# Designing a minibinder against precorrin-6A synthase

How can a small protein grip a surface that mixes greasy side chains, acidic groups and backbone in need of hydrogen bonds? This site on precorrin-6A synthase (deacetylating), from Actinomycetota, presents all three, and burying a polar group without a partner costs energy.

Target sequence: MREGSYQEDVRSWHGQRLDLYEGLIADELADGEVGAFLVWGDPALYDSTLRILDQVAERGAVEFQVEVVPGISSVQVLAARFRIALHGIGAPVHITTGRLLAAEGWPPGAGDVIVMLDGSCAFTTVDPEGVDLYWGAYLGTPDEILVSGPLAQVSDEVQRVRAEARERKGWMFDTYLLRRRVD

Starting binder, 66 residues: GELDIEIKKSTLKDPDGNEVVVFLVKDKNGDPPSEEFLEEAKKKAEKEGYELVSPNVSLLVVRKKK

Predicted complex (target, then binder):
């Protein structure tokens, strides 16, 4: 149990999440009871909940065990919608963020780059020659939007569609694959 | 047994000011979550007016020690 947040008023965002998860386990589950936290997609990809639960356990104020029931990530839905594999035979796939793509460029050796957590259409920073884009917003929902094609041809359309959708809904959740064509 | 789903919603704002919502769900009978439990929890959340970001949901199952 936690008493008022005053004595911890300088806590970081991460500490606030720790306190929330700890409080939910402590206050909402009886001893021996089982509950579940919902995670959109799968906790393996760009989600911090598993790390947070590890740290709550390390605190030792509540004792519990964790199991993961896996889900279908936006990456898997994207691949299904376009009926593509995420990588070539014997080739790697790189999963990165929009920020890292924009800051560091195309990952060395990558033929296929999956981009998540993109705040600003990082594909616009990529040389479009020889690159295909497979883009999806709100994947798996009734509001799903899909656009694909040569990056040079579809980049402007995706930017417009993304901006319009974000304005309409108040938030944006997109995932995309950039695929370098092989001659 | 019959599923008796409880949902606890908690909300925080991240450093960018975006709302982050945490859902803790449980069966009041104490049974471990299952696929049927997951589907019923999603239906209950929708019925209670919560907009889910994605219908594709994983579970982090927490068993509190006695």
């Amino acid at each position: 149990m936690r008493e008022g947040s005053y004595q911890e008023d300088v806590r970081s965002w991460h500490g606030q999440r720790l306190d929330l998860y700890e409080g939910l386990i402590a206050d909402e589950l009886a001893d021996g009871e089982v509950g579940a936290f919902l995670v959109w997609g799968d906790p393996a990809l760009y989600d911090s909940t598993l790390r947070i639960l590890d740290q709550v356990a390390e605190r030792g104020a509540v004792e519990f065990q964790v199991e993961v029931v896996p889900g279908i990530s936006s990456v898997q839905v994207l691949a299904a919608r376009f009926r593509i594999a995420l990588h070539g035979i014997g080739a790697p796939v790189h999963i990165t963020t929009g920020r890292l793509l924009a800051a560091e460029g195309w990952p060395p050796g990558a033929g296929d780059v999956i981009v998540m957590l993109d705040g600003s259409c990082a594909f616009t920073t990529v040389d479009p020659e020889g690159v295909d884009l497979y883009w999806g917003a709100y994947l798996g929902t009734p509001d799903e939007i899909l656009v694909s094609g040569p990056l040079a041809q579809v980049s402007d359309e995706v930017q417009r569609v993304r901006a319009e959708a974000r304005e309409r809904k108040g938030w944006m959740f997109d995932t995309y694959l950039l695929r370098r064509r092989v001659d | 047994g019959e599923l008796d789903i409880e949902i606890k919603k908690s909300t925080l704002k991240d450093p960018d000011g975006n709302e982050v919502v945490v859902f803790l769900v449980k069966d009041k009978n104490g049974d471990p979550p299952s696929e049927e439990f997951l589907e019923e929890a999603k239906k209950k959340a929708e019925k209670e007016g919560y907009e889910l970001v994605s219908p594709n949901v994983s579970l982090l199952v927490v068993r509190k020690k006695k």

The structures and outcomes here are all computed predictions, untested by experiment. Each step makes one or more swaps in the working design, the best binder so far.

## Lys8→Arg

Q: Lys8, in the binder's first strand, forms a salt bridge with target Glu28. How would you characterise the outcome of Lys8→Arg?

A: Predicted binding is severely impaired, so Lys8 stays. The binder can no longer be placed reliably, leaving no contacts to explain why. Keeping the positive charge is apparently not enough.

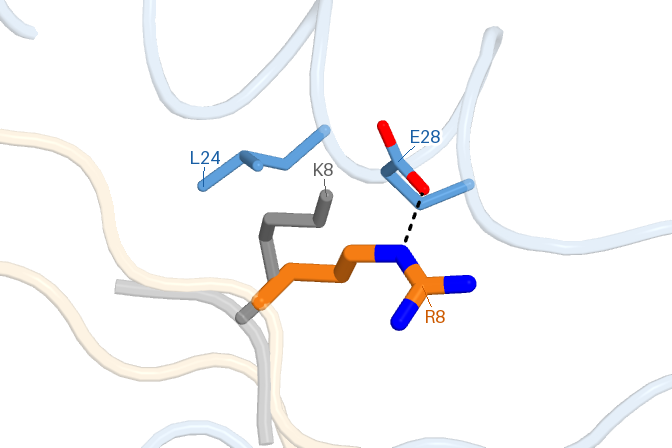
Lys8→Arg beside target Leu24 and Glu28, with the old side chain gray, the new one orange and target residues blue. These views use one predicted model apiece and draw its polar contacts as dashes; a bond that most other predictions lack is treated as absent in the text.

## Leu60→Ile

Q: Third-strand Leu60 pairs its backbone with target Phe37 and nestles among Val39, Pro43, Thr49, Leu50, Leu53 and Val68. Does Leu60→Ile leave binding unchanged?

A: Yes, essentially unchanged in the prediction, and leucine remains. Isoleucine loses target Leu53 and Val68 but keeps the other partners, suggesting that the pocket need not be completely filled.

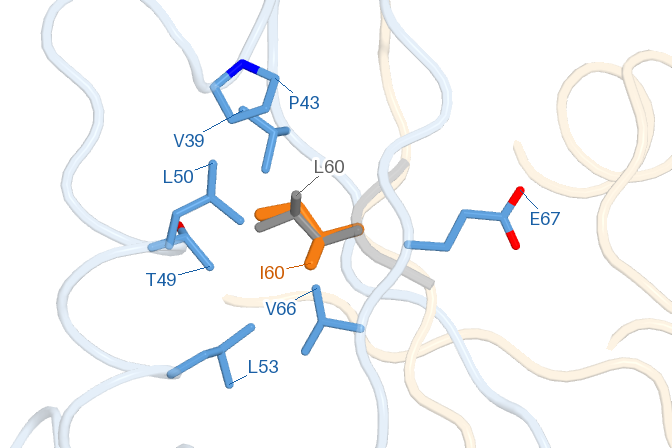
Leu60→Ile among target Val39, Pro43, Thr49, Leu50 and Leu53.

## Lys66→Thr

Q: The binder's terminal Lys66 rests against target Gly32. Should Lys66→Thr bind worse than the working design?

A: No, it is expected to bind about the same, and is not adopted. Threonine touches target Asp31 instead; a chain end probably adjusts at little cost.

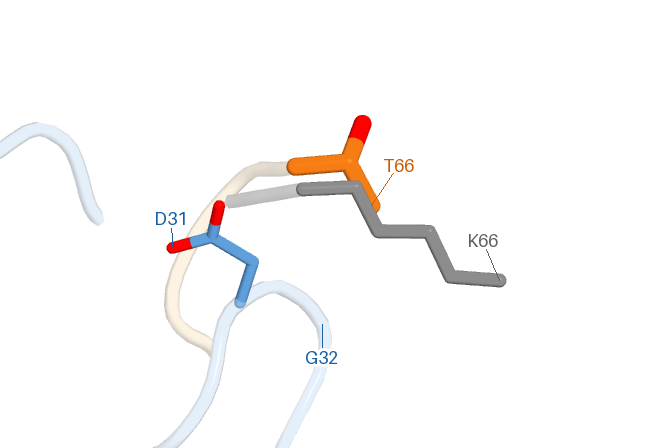
Lys66→Thr beside target Asp31 and Gly32.

## Phe23→Val/Glu51→Leu/Lys65→Gln

Q: Second-strand Phe23 lies against target Leu38 and Trp40. In the binder's loops, Glu51 forms a salt bridge with target Lys169 near Asp143, and Lys65 touches target Glu63 and Gln65. Is Phe23→Val/Glu51→Leu/Lys65→Gln a stronger or weaker candidate?

A: Weaker, by prediction, so it is dropped. Val23 does not reach target Trp40, Leu51 trades the salt bridge for target Leu38, and binder Gln65 keeps lysine's contacts. Lost aromatic packing or charge pairing could be responsible.

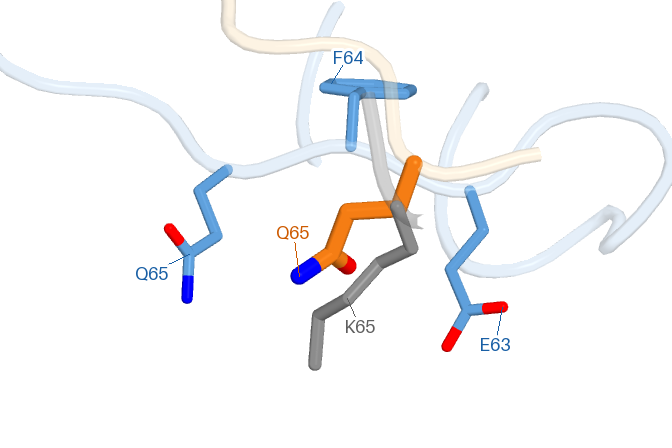
Lys65→Gln beside target Glu63, Phe64 and Gln65.

## Leu59→Met

Q: Third-strand Leu59 touches target Ala36 and Val69, pairing backbones with the latter. Is the effect of Leu59→Met on affinity positive, negative or null?

A: Positive, as modelled, and Met59 joins the working design. Its partners are identical, so the contacts do not explain the gain. Perhaps the flexible, unbranched methionine settles more comfortably on this nonpolar patch.

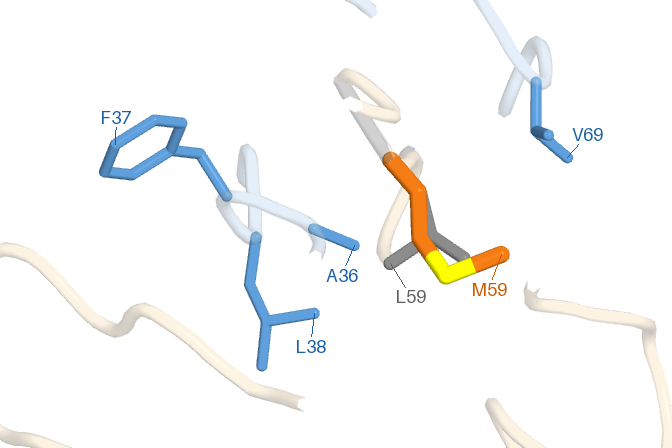
Leu59→Met beside target Ala36, Phe37, Leu38 and Val69.

## Phe37→Val/Val61→Ile/Lys66→Arg

Q: The binder's helical Phe37 grazes target Ala36, its third-strand Val61 pairs with target Glu67, and its Lys66 touches target Gly32. Is Phe37→Val/Val61→Ile/Lys66→Arg a stronger binder?

A: No, it is predicted to be weaker and is set aside. Ile61 adds target Val69, Arg66 only brushes target Asp31 and Gly32, and Val37 makes no lasting contact. Shrinking the helix residue may disturb the binder's own packing, though this step cannot isolate that.

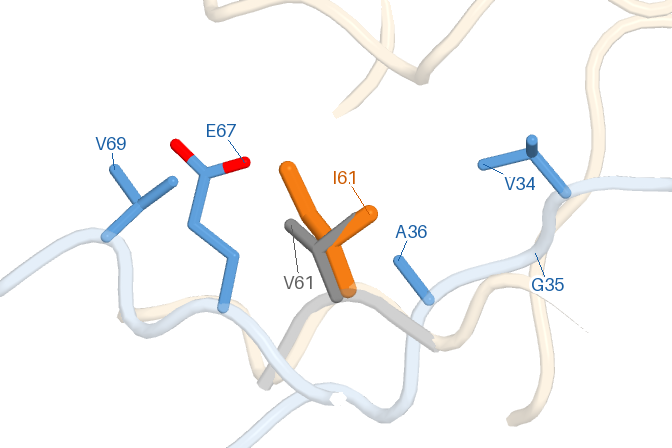
Val61→Ile near target Val34, Glu67 and Val69.

## Val22→Met/Arg63→Lys/Lys64→Tyr

Q: Second-strand Val22 meets target Leu20, Tyr21 and Phe37. On the third strand, Arg63 touches target Val34, while Lys64 hydrogen-bonds to the backbone of target Ile25, Ala26 and Leu29 and pairs its charge with Asp31. What is the outcome of Val22→Met/Arg63→Lys/Lys64→Tyr?

A: Computed binding is greatly impaired, and the swaps are discarded. No dependable bound arrangement emerges. Tyrosine cannot reproduce lysine's charged hydrogen-bond network, a plausible cause, but the other swaps may contribute.

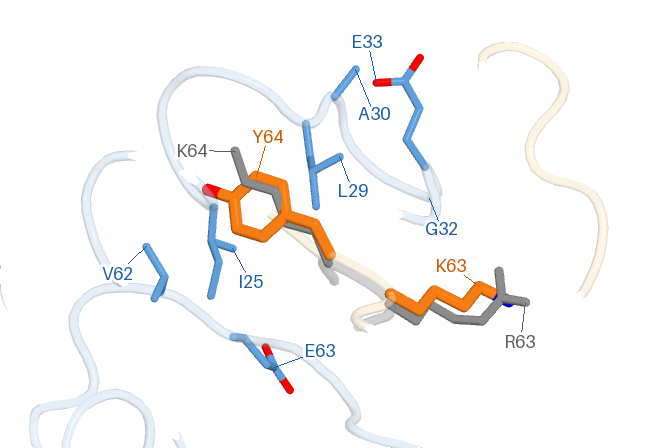
Arg63→Lys/Lys64→Tyr near target Ile25, Leu29, Gly32 and Glu33.

## Val22→Thr/Val53→Pro/Leu60→Val

Q: Binder Val22 meets target Leu20, Tyr21 and Phe37, loop residue Val53 touches target Trp40 and Trp171, and Leu60 occupies the pocket around target Leu50. Does Val22→Thr/Val53→Pro/Leu60→Val leave binding unchanged?

A: No, predicted binding goes up, and all three are carried forward. Thr22 keeps target Tyr21 and Phe37, Pro53 meets target Trp40 and Phe173, and Val60 still touches target Pro43, Thr49 and Leu50. Extra contact is not the explanation. Proline may stiffen the loop, and threonine and valine suit strands, but no swap earns the credit alone.

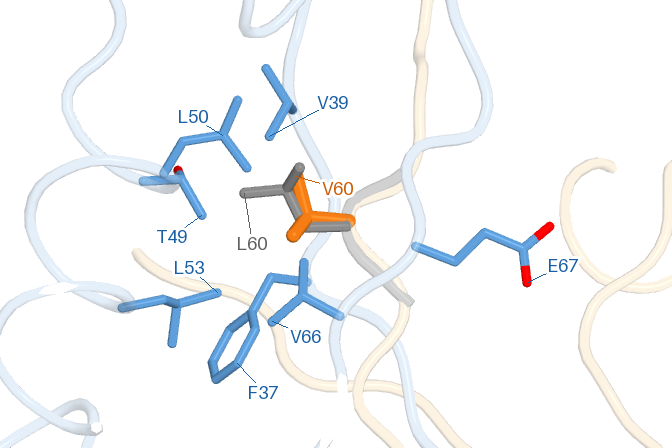
Leu60→Val among target Phe37, Val39, Thr49, Leu50 and Leu53.

## Val61→Ile

Q: Binder Val61 leans on target Glu67 and pairs with its backbone. Should Val61→Ile alone bind worse?

A: No, modelled binding is about the same, and valine stays. Isoleucine again reaches target Val69, without evident benefit. This suggests that its companion swaps caused the earlier decline.

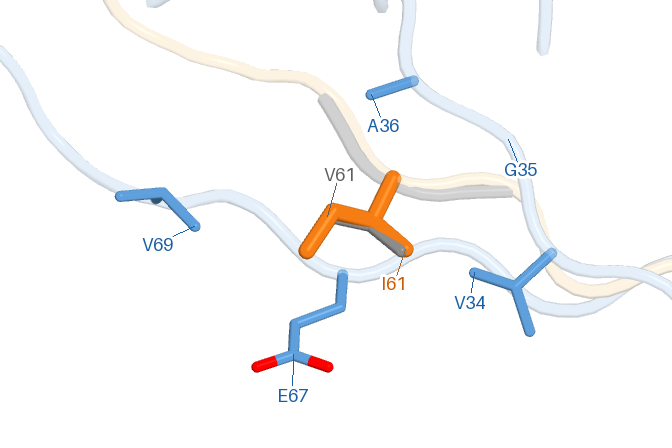
Val61→Ile beside target Ala36, Glu67 and Val69.

## Asn56→Phe

Q: Asn56, in a binder loop, pairs backbones with target Gly41 and touches Ile72. Would Asn56→Phe be a stronger or weaker candidate?

A: Neither; it is predicted to be equivalent and is not kept. The ring adds target Val77, while the backbone bond survives and perhaps matters more.

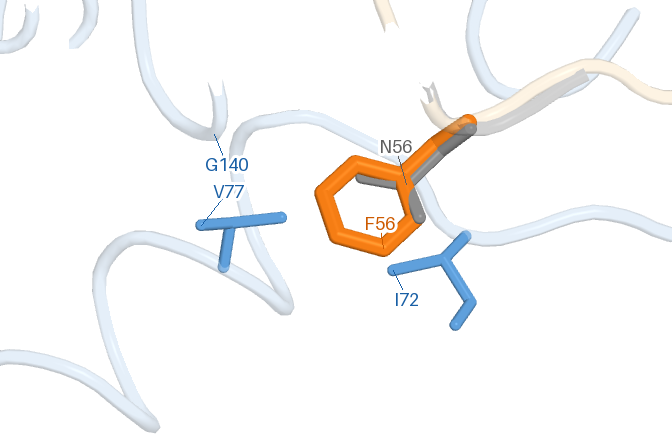
Asn56→Phe near target Ile72, Val77 and Gly140.

## Lys66→Arg

Q: Binder Lys66 now just skims target Asp31. Is the effect of Lys66→Arg on affinity positive, negative or null?

A: Roughly null, as computed, so lysine remains. Arginine rests on target Gly32. The terminus again seems tolerant, leaving Phe37→Val the likeliest culprit in the earlier trio containing this swap.

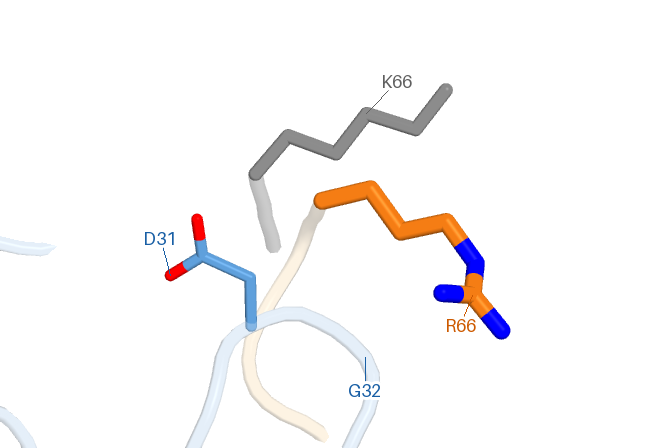
Lys66→Arg beside target Asp31 and Gly32.

## Val61→Lys

Q: Binder Val61 sits against the target's acidic Glu67. Is Val61→Lys a stronger binder?

A: No, it is expected to bind about as well and is not adopted. Lysine adds contact with target Val34 and Val69 but forms no salt bridge, and binder Lys64 loses its bridge to target Asp31. The preserved backbone pairing may be why valine, isoleucine and lysine all serve.

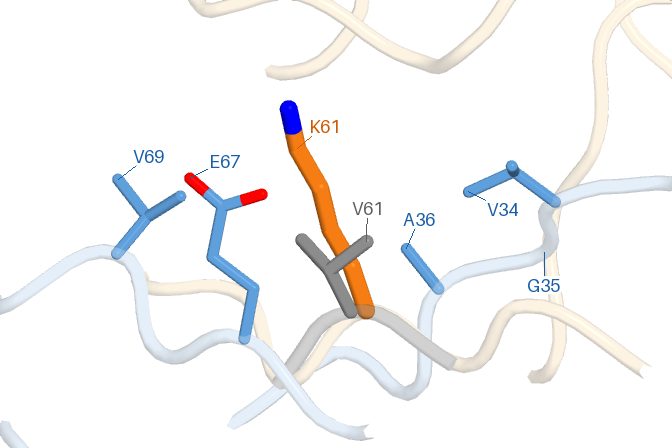
Val61→Lys near target Val34, Glu67 and Val69.

## Asp31→Gly

Q: The binder's own Asp31 lies in a loop without persistent target contact. How would you characterise the outcome of Asp31→Gly?

A: Predicted binding improves, and Gly31 enters the working design. It also stays clear of the target, so contacts offer no explanation. Glycine might ease a turn, or removing a negative charge might help against an acidic target.

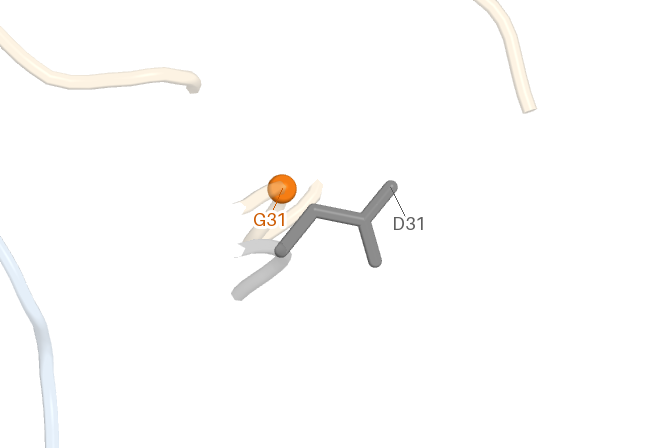
Asp31→Gly in the binder, with no target residue near enough to draw.

## Asn56→Val/Val57→Tyr/Ser58→Thr

Q: Leading into the third strand, Asn56 touches target Ile72, Val57 lies on target Leu38 and Trp40, and Ser58 hydrogen-bonds to the backbone of target Val39 and Gly41. Does Asn56→Val/Val57→Tyr/Ser58→Thr leave binding unchanged?

A: No, modelled binding falls sharply, and the working design stands. Val56 shifts to target Ser73 and Ser74, Tyr57 makes only glancing contacts, and Thr58 lacks serine's side-chain bond to target Val39. Tyrosine may be too bulky here, although the effects cannot be separated.

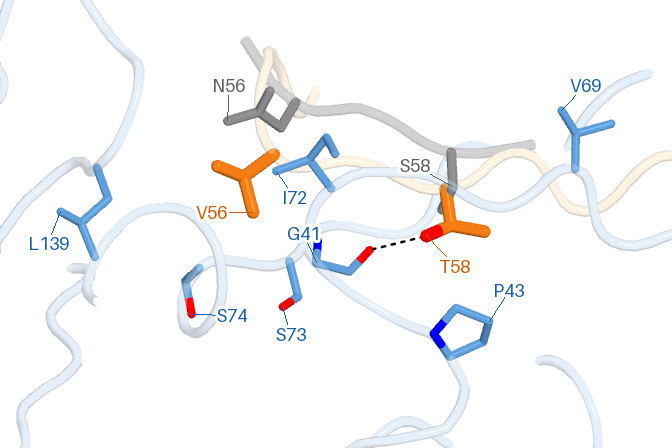
Asn56→Val/Ser58→Thr near target Gly41, Pro43, Ile72, Ser73 and Ser74.

## Phe23→Ile/Met59→Glu/Arg63→His

Q: In the binder's strands, Phe23 covers target Leu38 and Trp40, Met59 covers target Ala36 and Val69, and Arg63 touches target Val34. Should Phe23→Ile/Met59→Glu/Arg63→His bind worse?

A: Yes, far worse by prediction, so it is dropped. Ile23 and Glu59 keep the same partners, His63 gains a hydrogen bond to target Glu67, and binder Tyr50 loses target Trp40. Placing glutamate's charge on a nonpolar patch is a likely cost, but it is not tested alone.

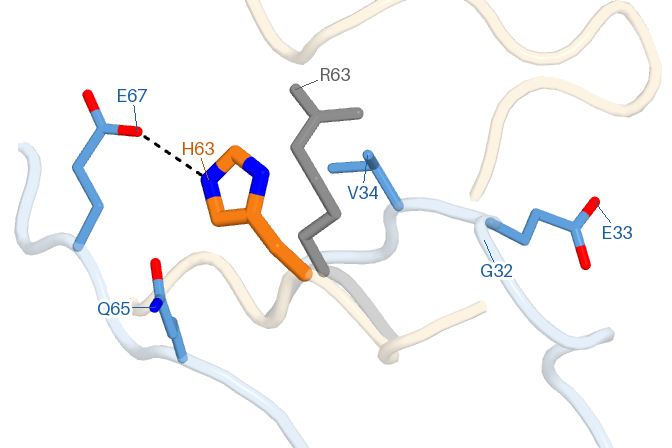
Arg63→His beside target Val34, Gln65 and Glu67.

## Val22→Thr/Asp31→Gly/Val53→Pro/Leu59→Met/Leu60→Val

The best design overall carries these five swaps. It is predicted to bind far better than the start, with a confidently modelled interface.

Final sequence: GELDIEIKKSTLKDPDGNEVVTFLVKDKNGGPPSEEFLEEAKKKAEKEGYELPSPNVSMVVVRKKK

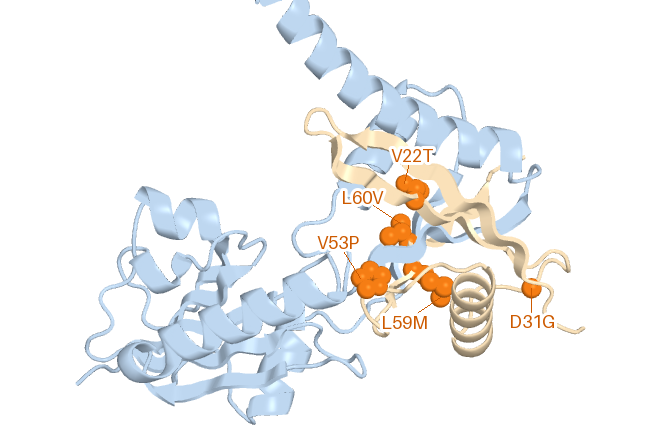
The final complex, with the target pale blue, the binder pale orange and side chains that differ from the start as orange spheres.

What, then, does this target want? The predictions favor a binder whose second and third strands pair backbones with it, with binder Leu12, Leu24 and Val62 supplying nonpolar packing, though those three are never varied.

Along the binder, they favor flexible, nonpolar methionine at 59 and glycine at 31, each supported by a single swap, and Thr22, Pro53 and Val60 as a set. They strongly prefer lysine to arginine at 8, beside target Glu28. Grouped swaps argue more tentatively for keeping aromatic Phe23 and Phe37, compact Val57, hydrogen-bonding Ser58, and charged Glu51 and Lys64.

Binder positions 56, 61 and 66 tolerate the single swaps tried, without predicted gain. The likely things to avoid are charge at 59, bulk at 57 and loss of lysine's hydrogen bonds at 64.